# Fitting a minibinder to a mycobacterial DNA ADP-ribosyl glycohydrolase

A surface that mixes acidic, basic and nonpolar side chains poses an awkward chemical problem. A charge placed to attract one residue may repel its neighbor, and covering a greasy patch may strip water from a polar group beside it. The target here, DNA ADP-ribosyl glycohydrolase from Mycobacterium bovis, presented such a surface to an 81-residue minibinder. Every structure and binding outcome below came from computation rather than experiment.

Target sequence: MITYGSGDLLRADTEALVNTVNCVGVMGKGIALQFKRRYPEMFTAYEKACKRGEVTIGKMFVVDTGQLDGPKHIINFPTKKHWRAPSKLAYIDAGLIDLIRVIRELNIASVAVPPLGVGNGGLDWEDVEQRLVSAFQQLPDVDAVIYPPSGGSRAIEGVEGLRMTWGRAVILEAMRRYLQQRRAMEPWEDPAGISHLEIQKLMYFANEADPDLALDFTPGRYGPYSERVRHLLQGMEGAFTVGLGDGTARVLANQPISLTTKGTDAITDYLATDAAADRVSAAVDTVLRVIEGFEGPYGVELLASTHWVATREGAKEPATAAAAVRKWTKRKGRIYSDDRIGVALDRILMTA

Starting binder: MSKLDKQVQYLPLRIDDDTSDKEIEKITKYFEKFFPKDKAKEAVKELIEFREENSSIFSYRELREKFSEELEKLKKKFNKK

Predicted complex (target, then binder):
């Protein structure tokens, strides 16, 4: 029997839950991150299996939960070779053959299935749904609960007692004060939150203001980028922030990130101490002063990229800075004029 | 000083003659709060023209100040009865 579920797949009353995974041992986003948090021993087994090359497209990686209550099996379905790579319908087709085999072999009576390869994988739901229905029609005695894609990120349940740290505090305070400033400067945009790109650029300037943050920026496609900032955001997703989940493939376009009520309360409480407030406020004050007038994804990328070439590559004259930024990628050469790079350079030199 | 004065000081970075029609439309809708509806688009267009005519003459800091002055001229021009 095929039915459709809504809400949290991890709360389904089925004997098995299907998880989406890559082949390299990372459960960093979306439903996979929720599975890692709820079934940490399953994640440890998955990670080890990936290191041995045992998790491959077209083969399920099944882990028993050992639970008396709840699902007996977690079926990890590889939908991507690497977390950065797109999914392909061929990966879904191959995996579904093996999923049906596993369900029969383990005599599984009920299973909850996510929208395989949709969202982070980039596949269209209509194509994937057709394949899911066709596959489970081969199993008429199995209760298959198909979960369609939902709008927005799901809040991650149950990281109780997540501790505020200085790095988390700088991100949260920068986010909420920057959003206020951006709304004041660009009221015609009406942003619902802050993109990952914007947060990266705010933290670039925070790290310049307080190097003890030690965020280790490197040149990326969209300017300076820190994996440590991404990791800090992942650690807060569903607890202090929401919106990082799916959509990193389209960093500029897709998902605003915002503070939860718990995140707002946590940063407010953290800043109530004299020492914590002074250090966080000093860094954030500096960031907001530096980026004033450059609010939005376009402006903060321009400013951070210009700062990088001026400070790391010595391009401190208008012509050399313009050449360096425009040469960084074809895209930057197309969207940033010499005039706009010169404006950004002037700001950087005045605030140095 | 109005909220528009603050936003206009930073417009020289954000708009030029290459700015998309869609973005100009968004800005124009916001300008309708401060100008007669039939004049809001013209006011935005005149600020873009002012920027393009003066960007090689003035520094960015000077251009920001000149935008505030130009806004005041446009308010007089388009709100005069």
């Amino acid at each position: 029997m095929i039915t459709y579920g809504s809400g949290d797949l991890l709360r389904a009353d089925t004997e098995a839950l299907v998880n989406t995974v890559n082949c390299v041992g990372v459960m960093g986003k979306g439903i996979a991150l929720q599975f890692k948090r709820r079934y940490p021993e399953m994640f440890t087994a998955y990670e080890k299996a990936c290191k041995r090359g045992e998790v491959t497209i077209g083969k399920m990686f099944v882990v028993d939960t050992g639970q008396l209550d709840g699902p007996k099996h977690i079926i990890n379905f590889p939908t991507k070779k690497h977390w950065r790579a797109p999914s392909k319908l061929a990966y879904i087709d191959a995996g579904l053959i093996d999923l049906i085999r596993v369900i029969r072999e383990l005599n599984i009576a009920s299973v909850a299935v996510p929208p395989l390869g949709v969202g982070n994988g980039g596949l269209d739901w209509e194509d994937v749904e057709q394949r899911l229905v066709s596959a489970f029609q081969q199993l008429p005695d199995v209760d298959a609960v198909i979960y369609p894609p939902s709008g927005g990120s799901r809040a991650i349940e149950g990281v109780e007692g997540l501790r505020m740290t200085w790095g988390r505090a700088v991100i949260l305070e920068a986010m909420r004060r920057y959003l206020q400033q951006r709304r004041a400067m660009e009221p015609w945009e009406d942003p619902a939150g802050i993109s990952h790109l914007e947060i990266q650029k705010l933290m670039y300037f925070a790290n310049e203001a307080d190097p003890d943050l030690a965020l280790d920026f490197t040149p990326g496609r969209y300017g300076p980028y820190s994996e440590r900032v991404r990791h800090l955001l992942q650690g807060m997703e569903g607890a202090f922030t929401v919106g990082l989940g799916d959509g990193t493939a389209r960093v500029l376009a897709n998902q605003p990130i915002s503070l939860t009520t718990k995140g707002t309360d946590a940063i407010t409480d953290y800043l109530a101490t004299d020492a914590a407030a002074d250090r966080v406020s000093a860094a954030v004050d500096t960031v907001l002063r530096v980026i004033e007038g450059f609010e939005g994804p376009y402006g903060v990328e321009l400013l951070a990229s210009t700062h990088w070439v001026a400070t790391r590559e010595g391009a401190k004259e208008p012509a050399t800075a313009a050449a360096a930024v425009r040469k960084w990628t074809k895209r930057k050469g197309r969207i940033y004029s010499d005039d706009r790079i010169g404006v950004a350079l002037d700001r950087i030199l005045m605030t140095a | 000083m109005s909220k528009l004065d603050k936003q206009v000081q930073y417009l020289p970075l954000r708009i030029d003659d290459d700015t998309s029609d869609k973005e100009i439309e968004k800005i124009t809708k916001y300008f309708e709060k401060f100008f007669p509806k039939d004049k809001a688009k013209e006011a935005v267009k005149e600020l873009i023209e002012f920027r393009e005519e003066n960007s090689s003459i003035f520094s960015y800091r000077e251009l920001r100040e000149k935008f505030s002055e130009e806004l005041e001229k446009l308010k007089k021009k388009f709100n005069k009865k």

The starting binder had four helices. The loop after helix 1 lay against target Gly293, Phe294 and Val343, helix 2 covered target Trp188, and helices 3 and 4 faced the target helix bearing Asp339 and Arg340. Residues numbered above 81 belong to the target, and all others named here belong to the binder. Each mutant was made from, and compared with, the template, meaning the best design up to that point.

## 1. I27Y/Y30V

I27Y/Y30V was a poorer predicted binder than the starting design, which remained the template. In helix 2, Ile27 had rested against target Trp188, and Tyr30 against both Pro187 and Trp188. The mutant could not be placed reliably on the target. Enlarging one side chain while shrinking the other may have spoiled the fit around the tryptophan.

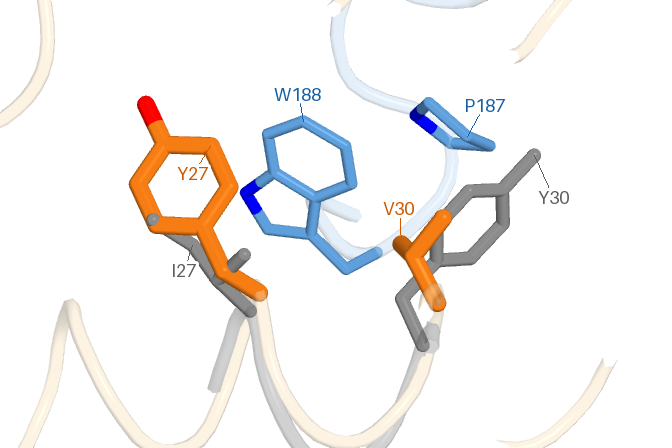
Y30V and I27Y near target Pro187 and Trp188, with old side chains in gray, new ones in orange and target residues in blue. Throughout, dashed lines are the polar contacts of just the one model drawn; only those that persist from model to model count as bonds in the text.

## 2. I48F/R61Y/K81R

I48F/R61Y/K81R also gave a poorer predicted binder and was dropped. The original residues, in helix 3, helix 4 and the tail respectively, had made no consistent contact with the target, yet the mutant's binding orientation was uncertain. The contacts did not explain this result.

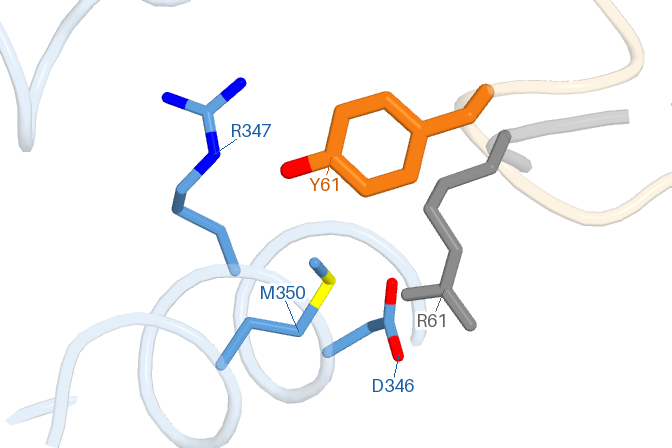
R61Y, with the mutant overlaid on the template's pose near target Asp346, Arg347 and Met350.

## 3. E23K/F58Y/R61S

With E23K/F58Y/R61S, the design was a better predicted binder and became the template. Glu23 in helix 2 had sat near target Glu189, so lysine plausibly relieved repulsion between two acids. None of the new side chains held a steady contact, although binder Lys6 now lay against target Met185. The gain could not be assigned to one substitution.

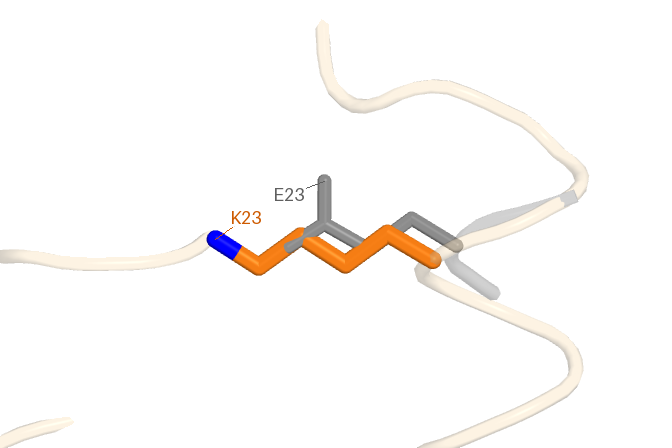
E23K, with no target residue close enough to be drawn.

## 4. Y10F/R51F

Y10F/R51F produced a better predicted binder, and both substitutions were kept. Losing the hydroxyl at loop position 10 ended the hydrogen bond and packing with target Glu292, but the ring stayed against Met185 and Gly293. In helix 3, Arg51 had paired with target Asp339 while lying close to the positive Arg340. Phe51 instead leaned on Arg340 and Val343.

The loop also adjusted: Pro12 replaced Leu13 in a backbone hydrogen bond to target Arg340, and Arg14 traded its polar bonds with Glu295 for packing against Phe294 and Glu295. Exchanging a conflicted charge for nonpolar contact may have helped, though neither substitution was tested alone.

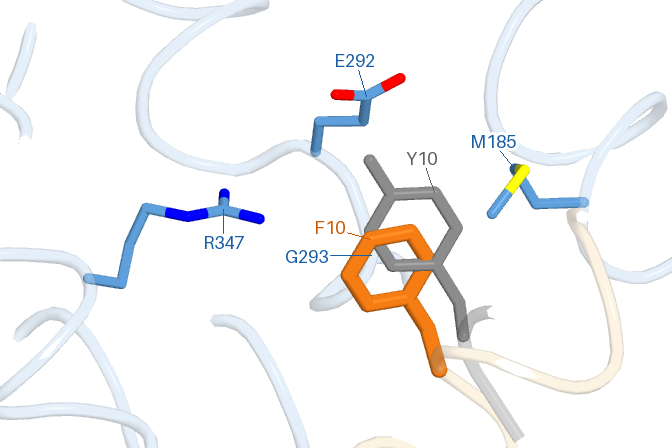
Y10F beside target Met185, Glu292, Gly293 and Arg347.

## 5. I15N/S55V/S56K

I15N/S55V/S56K was a far poorer predicted binder and was discarded. The backbone of loop residue Ile15 had hydrogen-bonded to target Arg340, whereas Asn15 only grazed Ile335. In helix 3, Val55 and Lys56 both lay against target Asp339, but Ser55's hydrogen bond to it was gone. Although Glu52 gained a salt bridge to Arg340, Leu13 and Arg14 both lost contacts, suggesting an unsettled loop.

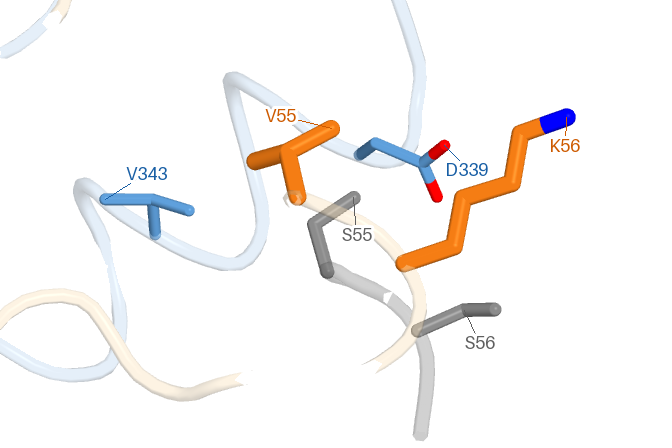
S55V and S56K near target Asp339 and Val343.

## 6. F10S/L13F/R14A

F10S/L13F/R14A made a much poorer predicted binder, so the template stood. Phe13 reached more of the target than leucine had, adding Leu302 and Arg340, but Ser10 lost Met185. Ala14 gave up arginine's salt bridge to Glu186 and its hydrogen bonds to the backbone of Met185 and Gly293. A methyl group cannot replace those bonds, and their loss probably outweighed any added packing.

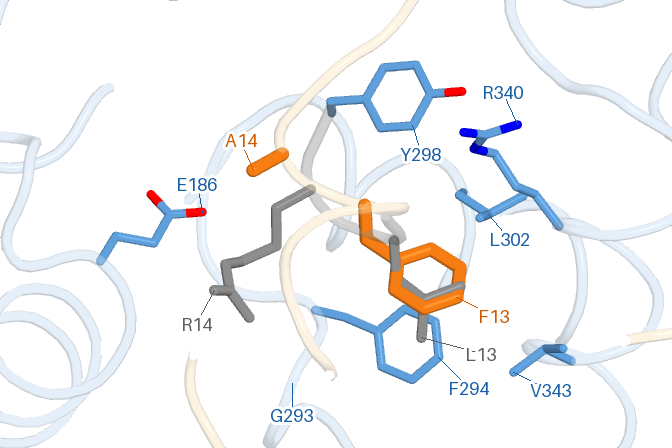
L13F and R14A among target Glu186, Gly293, Phe294, Leu302, Arg340 and Val343.

## 7. I15N/K73E

The I15N/K73E mutant was a far poorer predicted binder and was set aside. It adopted a different pose, in which Asn15 brushed target Tyr298 and lacked the backbone bond to Arg340. Position 73 in helix 4 had no steady contact before or after. Suspicion fell on I15N, shared with mutant 5: a branched, nonpolar side chain may help hold the backbone where it can bond.

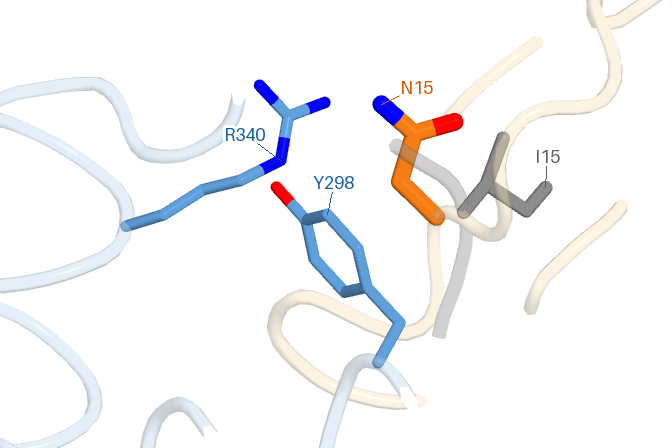
I15N near target Tyr298 and Arg340.

## 8. E52D/I57N

E52D/I57N was a comparable predicted binder, and the template was retained. In helix 3, the acid at position 52 remained at the fringe of the interface near target Asp339, while position 57 stayed out of steady contact. Binder Asp17 lost its salt bridge to target Arg340, hinting that this pair contributed little.

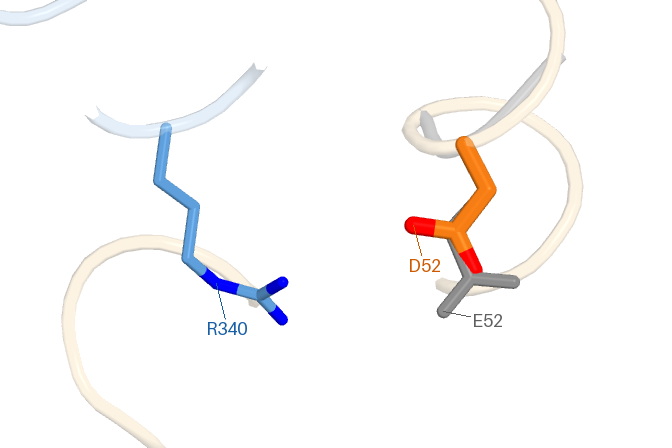
E52D beside target Arg340.

## 9. F10W/S56F/S59N

F10W/S56F/S59N yielded a poorer predicted binder and was not kept. Trp10 added contacts with target Phe294 and Arg347, but Arg14 lost its packing along Gly293, Phe294 and Glu295, even while regaining a salt bridge to the last. Phe56 only skimmed Asp339, and loop residue Asn59 lost serine's faint touch on Asp346. The bulkier ring at position 10 may have disturbed Arg14.

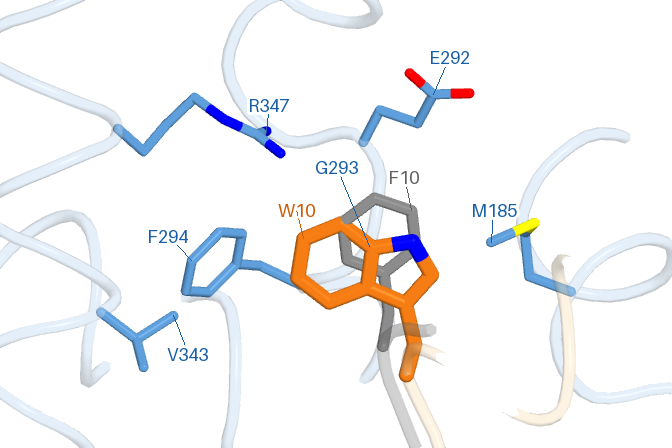
F10W among target Met185, Gly293, Phe294 and Arg347.

## 10. F10W/I27Y/F51Y

Combining F10W/I27Y/F51Y gave a much poorer predicted binder, leaving the template unchanged. Trp10 and Tyr27 kept their predecessors' partners, but Tyr51 lost target Val343 and scarcely reached Arg340. Leu13 also left Val343, and Arg14 again exchanged some packing for a salt bridge. A hydroxyl may be costly to bury at position 51, though the other enlarged side chains could share the blame.

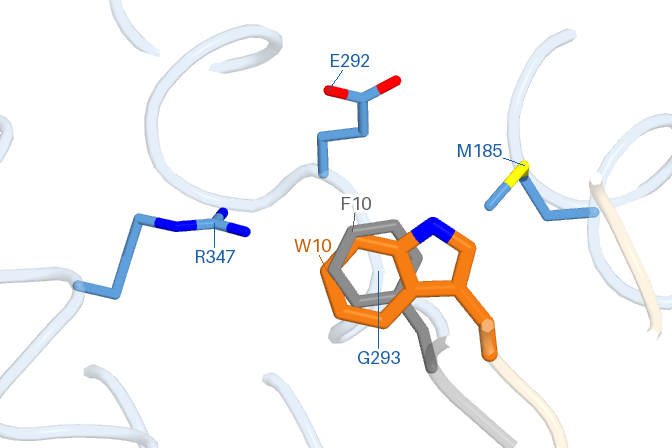
F10W near target Met185, Glu292, Gly293 and Arg347.

## 11. Q7N/L11Y

Q7N/L11Y was a poorer predicted binder and was dropped. Gln7 in helix 1 had hydrogen-bonded to the backbone of target Ala184 and lain against Met185 and Pro187, while loop residue Leu11 touched Trp188. The mutant sat differently, with neither new residue steadily engaged. Asparagine may have been too short, or tyrosine too bulky.

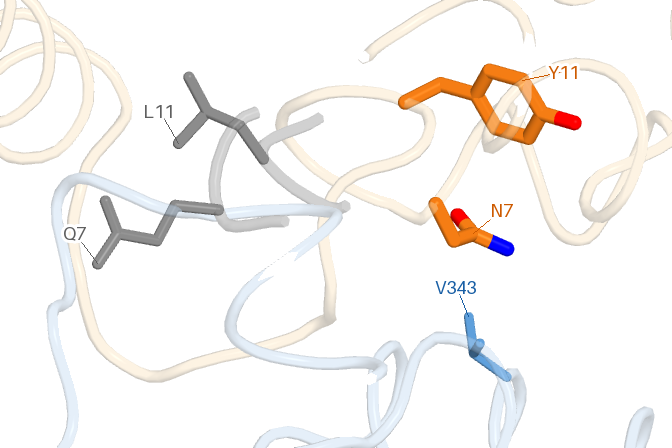
Q7N and L11Y, with the template overlaid on the mutant's pose and target Val343 drawn.

## 12. K26G/I27Q/F51E

K26G/I27Q/F51E resulted in a far poorer predicted binder, which was discarded. No reliable pose emerged. Lys26 and Ile27 had both covered target Trp188, with the lysine also pairing with Glu189, and Phe51 had covered Arg340 and Val343. The substitutions removed nonpolar surface from both patches, and glycine may also have weakened helix 2.

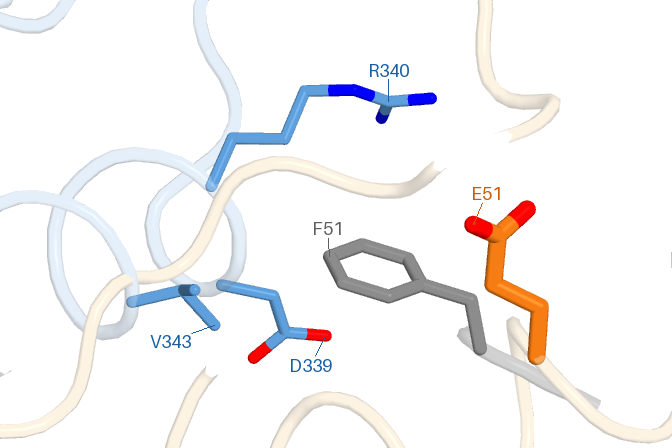
F51E, with the mutant overlaid on the template's pose near target Asp339, Arg340 and Val343.

## 13. D17P/S55V/S56K

D17P/S55V/S56K was a better predicted binder and became the template. In the loop, Pro17 exchanged aspartate's salt bridge to target Arg340 for packing against Tyr298 and Ile335, surfaces that suit its nonpolar ring. Val55 and Lys56 again lay against Asp339. Elsewhere, Phe10 reached Val343 and Arg14 paired with Glu295, although Lys23 came near the positive Arg182.

S55V/S56K had also appeared in mutant 5, on the same template. The opposite outcomes therefore traced to having D17P in place of I15N, without showing whether the helix 3 pair itself helped.

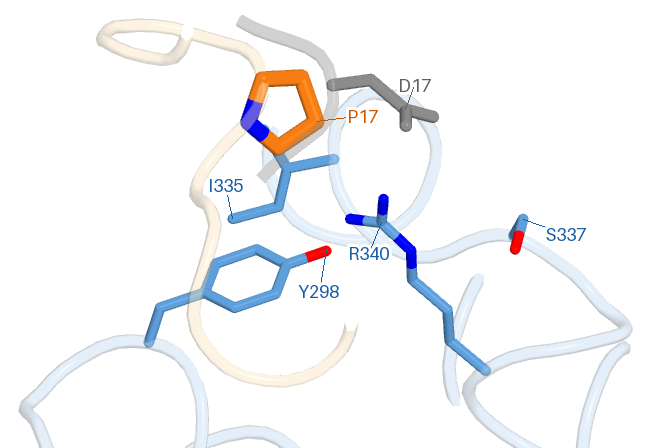
D17P among target Tyr298, Ile335, Ser337 and Arg340.

## 14. F10Q/L13F/D18R

With F10Q/L13F/D18R, the design became a much poorer predicted binder, so the template stayed. Loop residue Asp18 had formed a salt bridge with target Arg334. Arg18 touched Ile335 but set a positive charge beside that arginine, a likely penalty. Gln10 also moved from Val343 to Gly293, and Phe13 lacked leucine's contact with Arg340, so the charge reversal may not have acted alone.

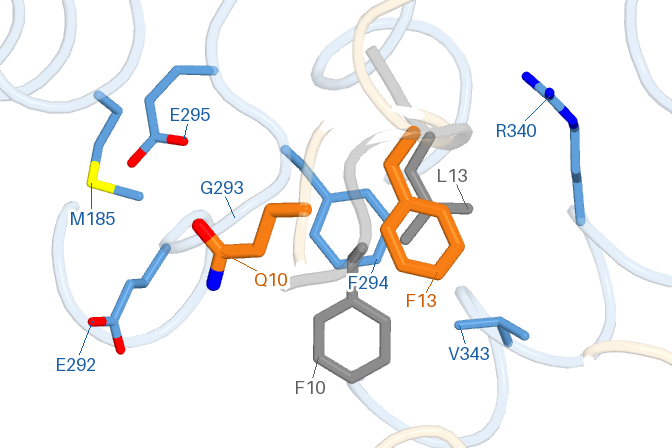
L13F and F10Q near target Met185, Gly293, Phe294, Arg340 and Val343.

## 15. L13P/E52R

L13P/E52R was a far poorer predicted binder and was rejected. Leu13 had nestled among target Phe294, Arg340 and Val343, whereas Pro13 met Glu186 in a different pose. Position 52 had no steady contact in either design. Proline lacks leucine's reach and restricts the backbone, so it probably both vacated the patch and reshaped the loop.

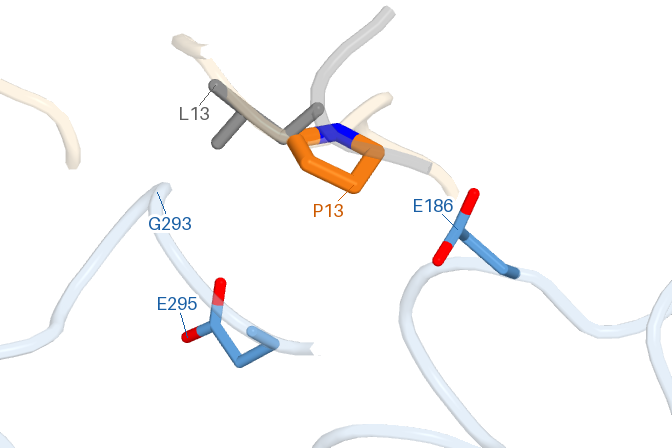
L13P, with the template overlaid on the mutant's pose near target Glu186, Gly293 and Glu295.

## 16. L13P/I15V/V55S

L13P/I15V/V55S gave a much poorer predicted binder and was not adopted. The pose shifted, and Pro13 again met target Glu186. Val15 lay against Phe294 and Leu302 without the backbone bond to Arg340, Ser55 left Asp339, and Gln7 lost its hold on Ala184, Met185 and Pro187. New contacts from binder Phe31 and Tyr60 evidently did not compensate. The repeated displacement pointed toward L13P, although it was never tested alone.

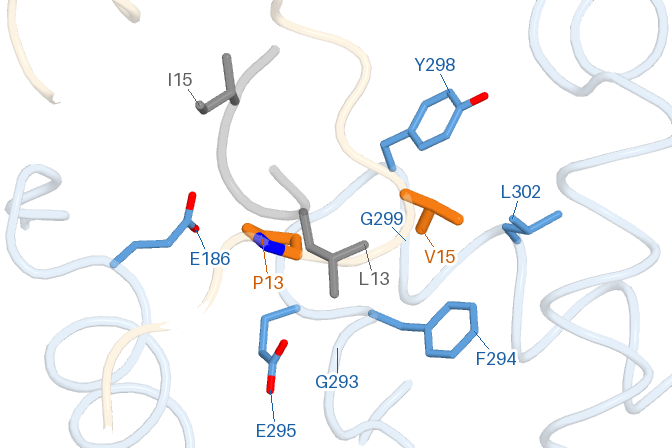
L13P and I15V, with the template overlaid on the mutant's pose near target Glu186, Phe294 and Leu302.

## The resulting design

Mutant 13 was the best design overall and a far better predicted binder than the start. It carried Y10F/D17P/E23K/R51F/S55V/S56K/F58Y/R61S.

Final binder: MSKLDKQVQFLPLRIDPDTSDKKIEKITKYFEKFFPKDKAKEAVKELIEFFEENVKIYSYSELREKFSEELEKLKKKFNKK

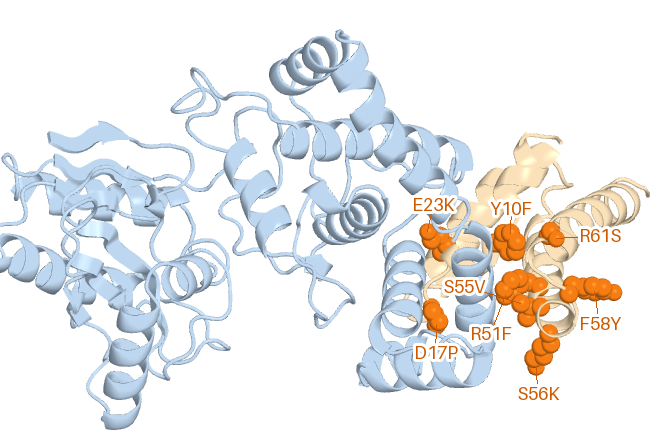
The final complex, with the target in pale blue, the binder in pale orange and side chains that differ from the start as orange spheres.

## What this target wants

Because substitutions always came in groups, these preferences are inferences. The predictions favored a closely fitted binder loop, with Phe10 against target Val343, Leu13 against Phe294 and Val343, and Arg14 bridging Glu186 and Glu295. Further along, they favored Ile15 with its backbone bonded to target Arg340, a compact nonpolar Pro17 against Tyr298 and Ile335, and an acid at position 18 facing Arg334.

Around target Trp188, the favored arrangement combined packing from binder Leu11, Lys26, Ile27 and Tyr30 with a hydrogen bond from Gln7 to the Ala184 backbone. Positive charge suited helix 2: in the final model, Lys23 and Lys26 both paired with target Glu189, and Lys23 also with Glu186. Across the site, binder Phe51 covered Val343, Val55 and Lys56 met Asp339, and Tyr60 lay along Asp346, Arg347 and Met350.

The predictions disfavored mutants with proline or phenylalanine at binder position 13, alanine at 14, asparagine at 15 or arginine at 18. The same held for tryptophan, serine or glutamine at 10, tyrosine or glutamine at 27, and tyrosine or glutamate at 51. Extra contacts from a larger side chain were no assurance of better predicted binding, especially when neighboring loop residues lost theirs.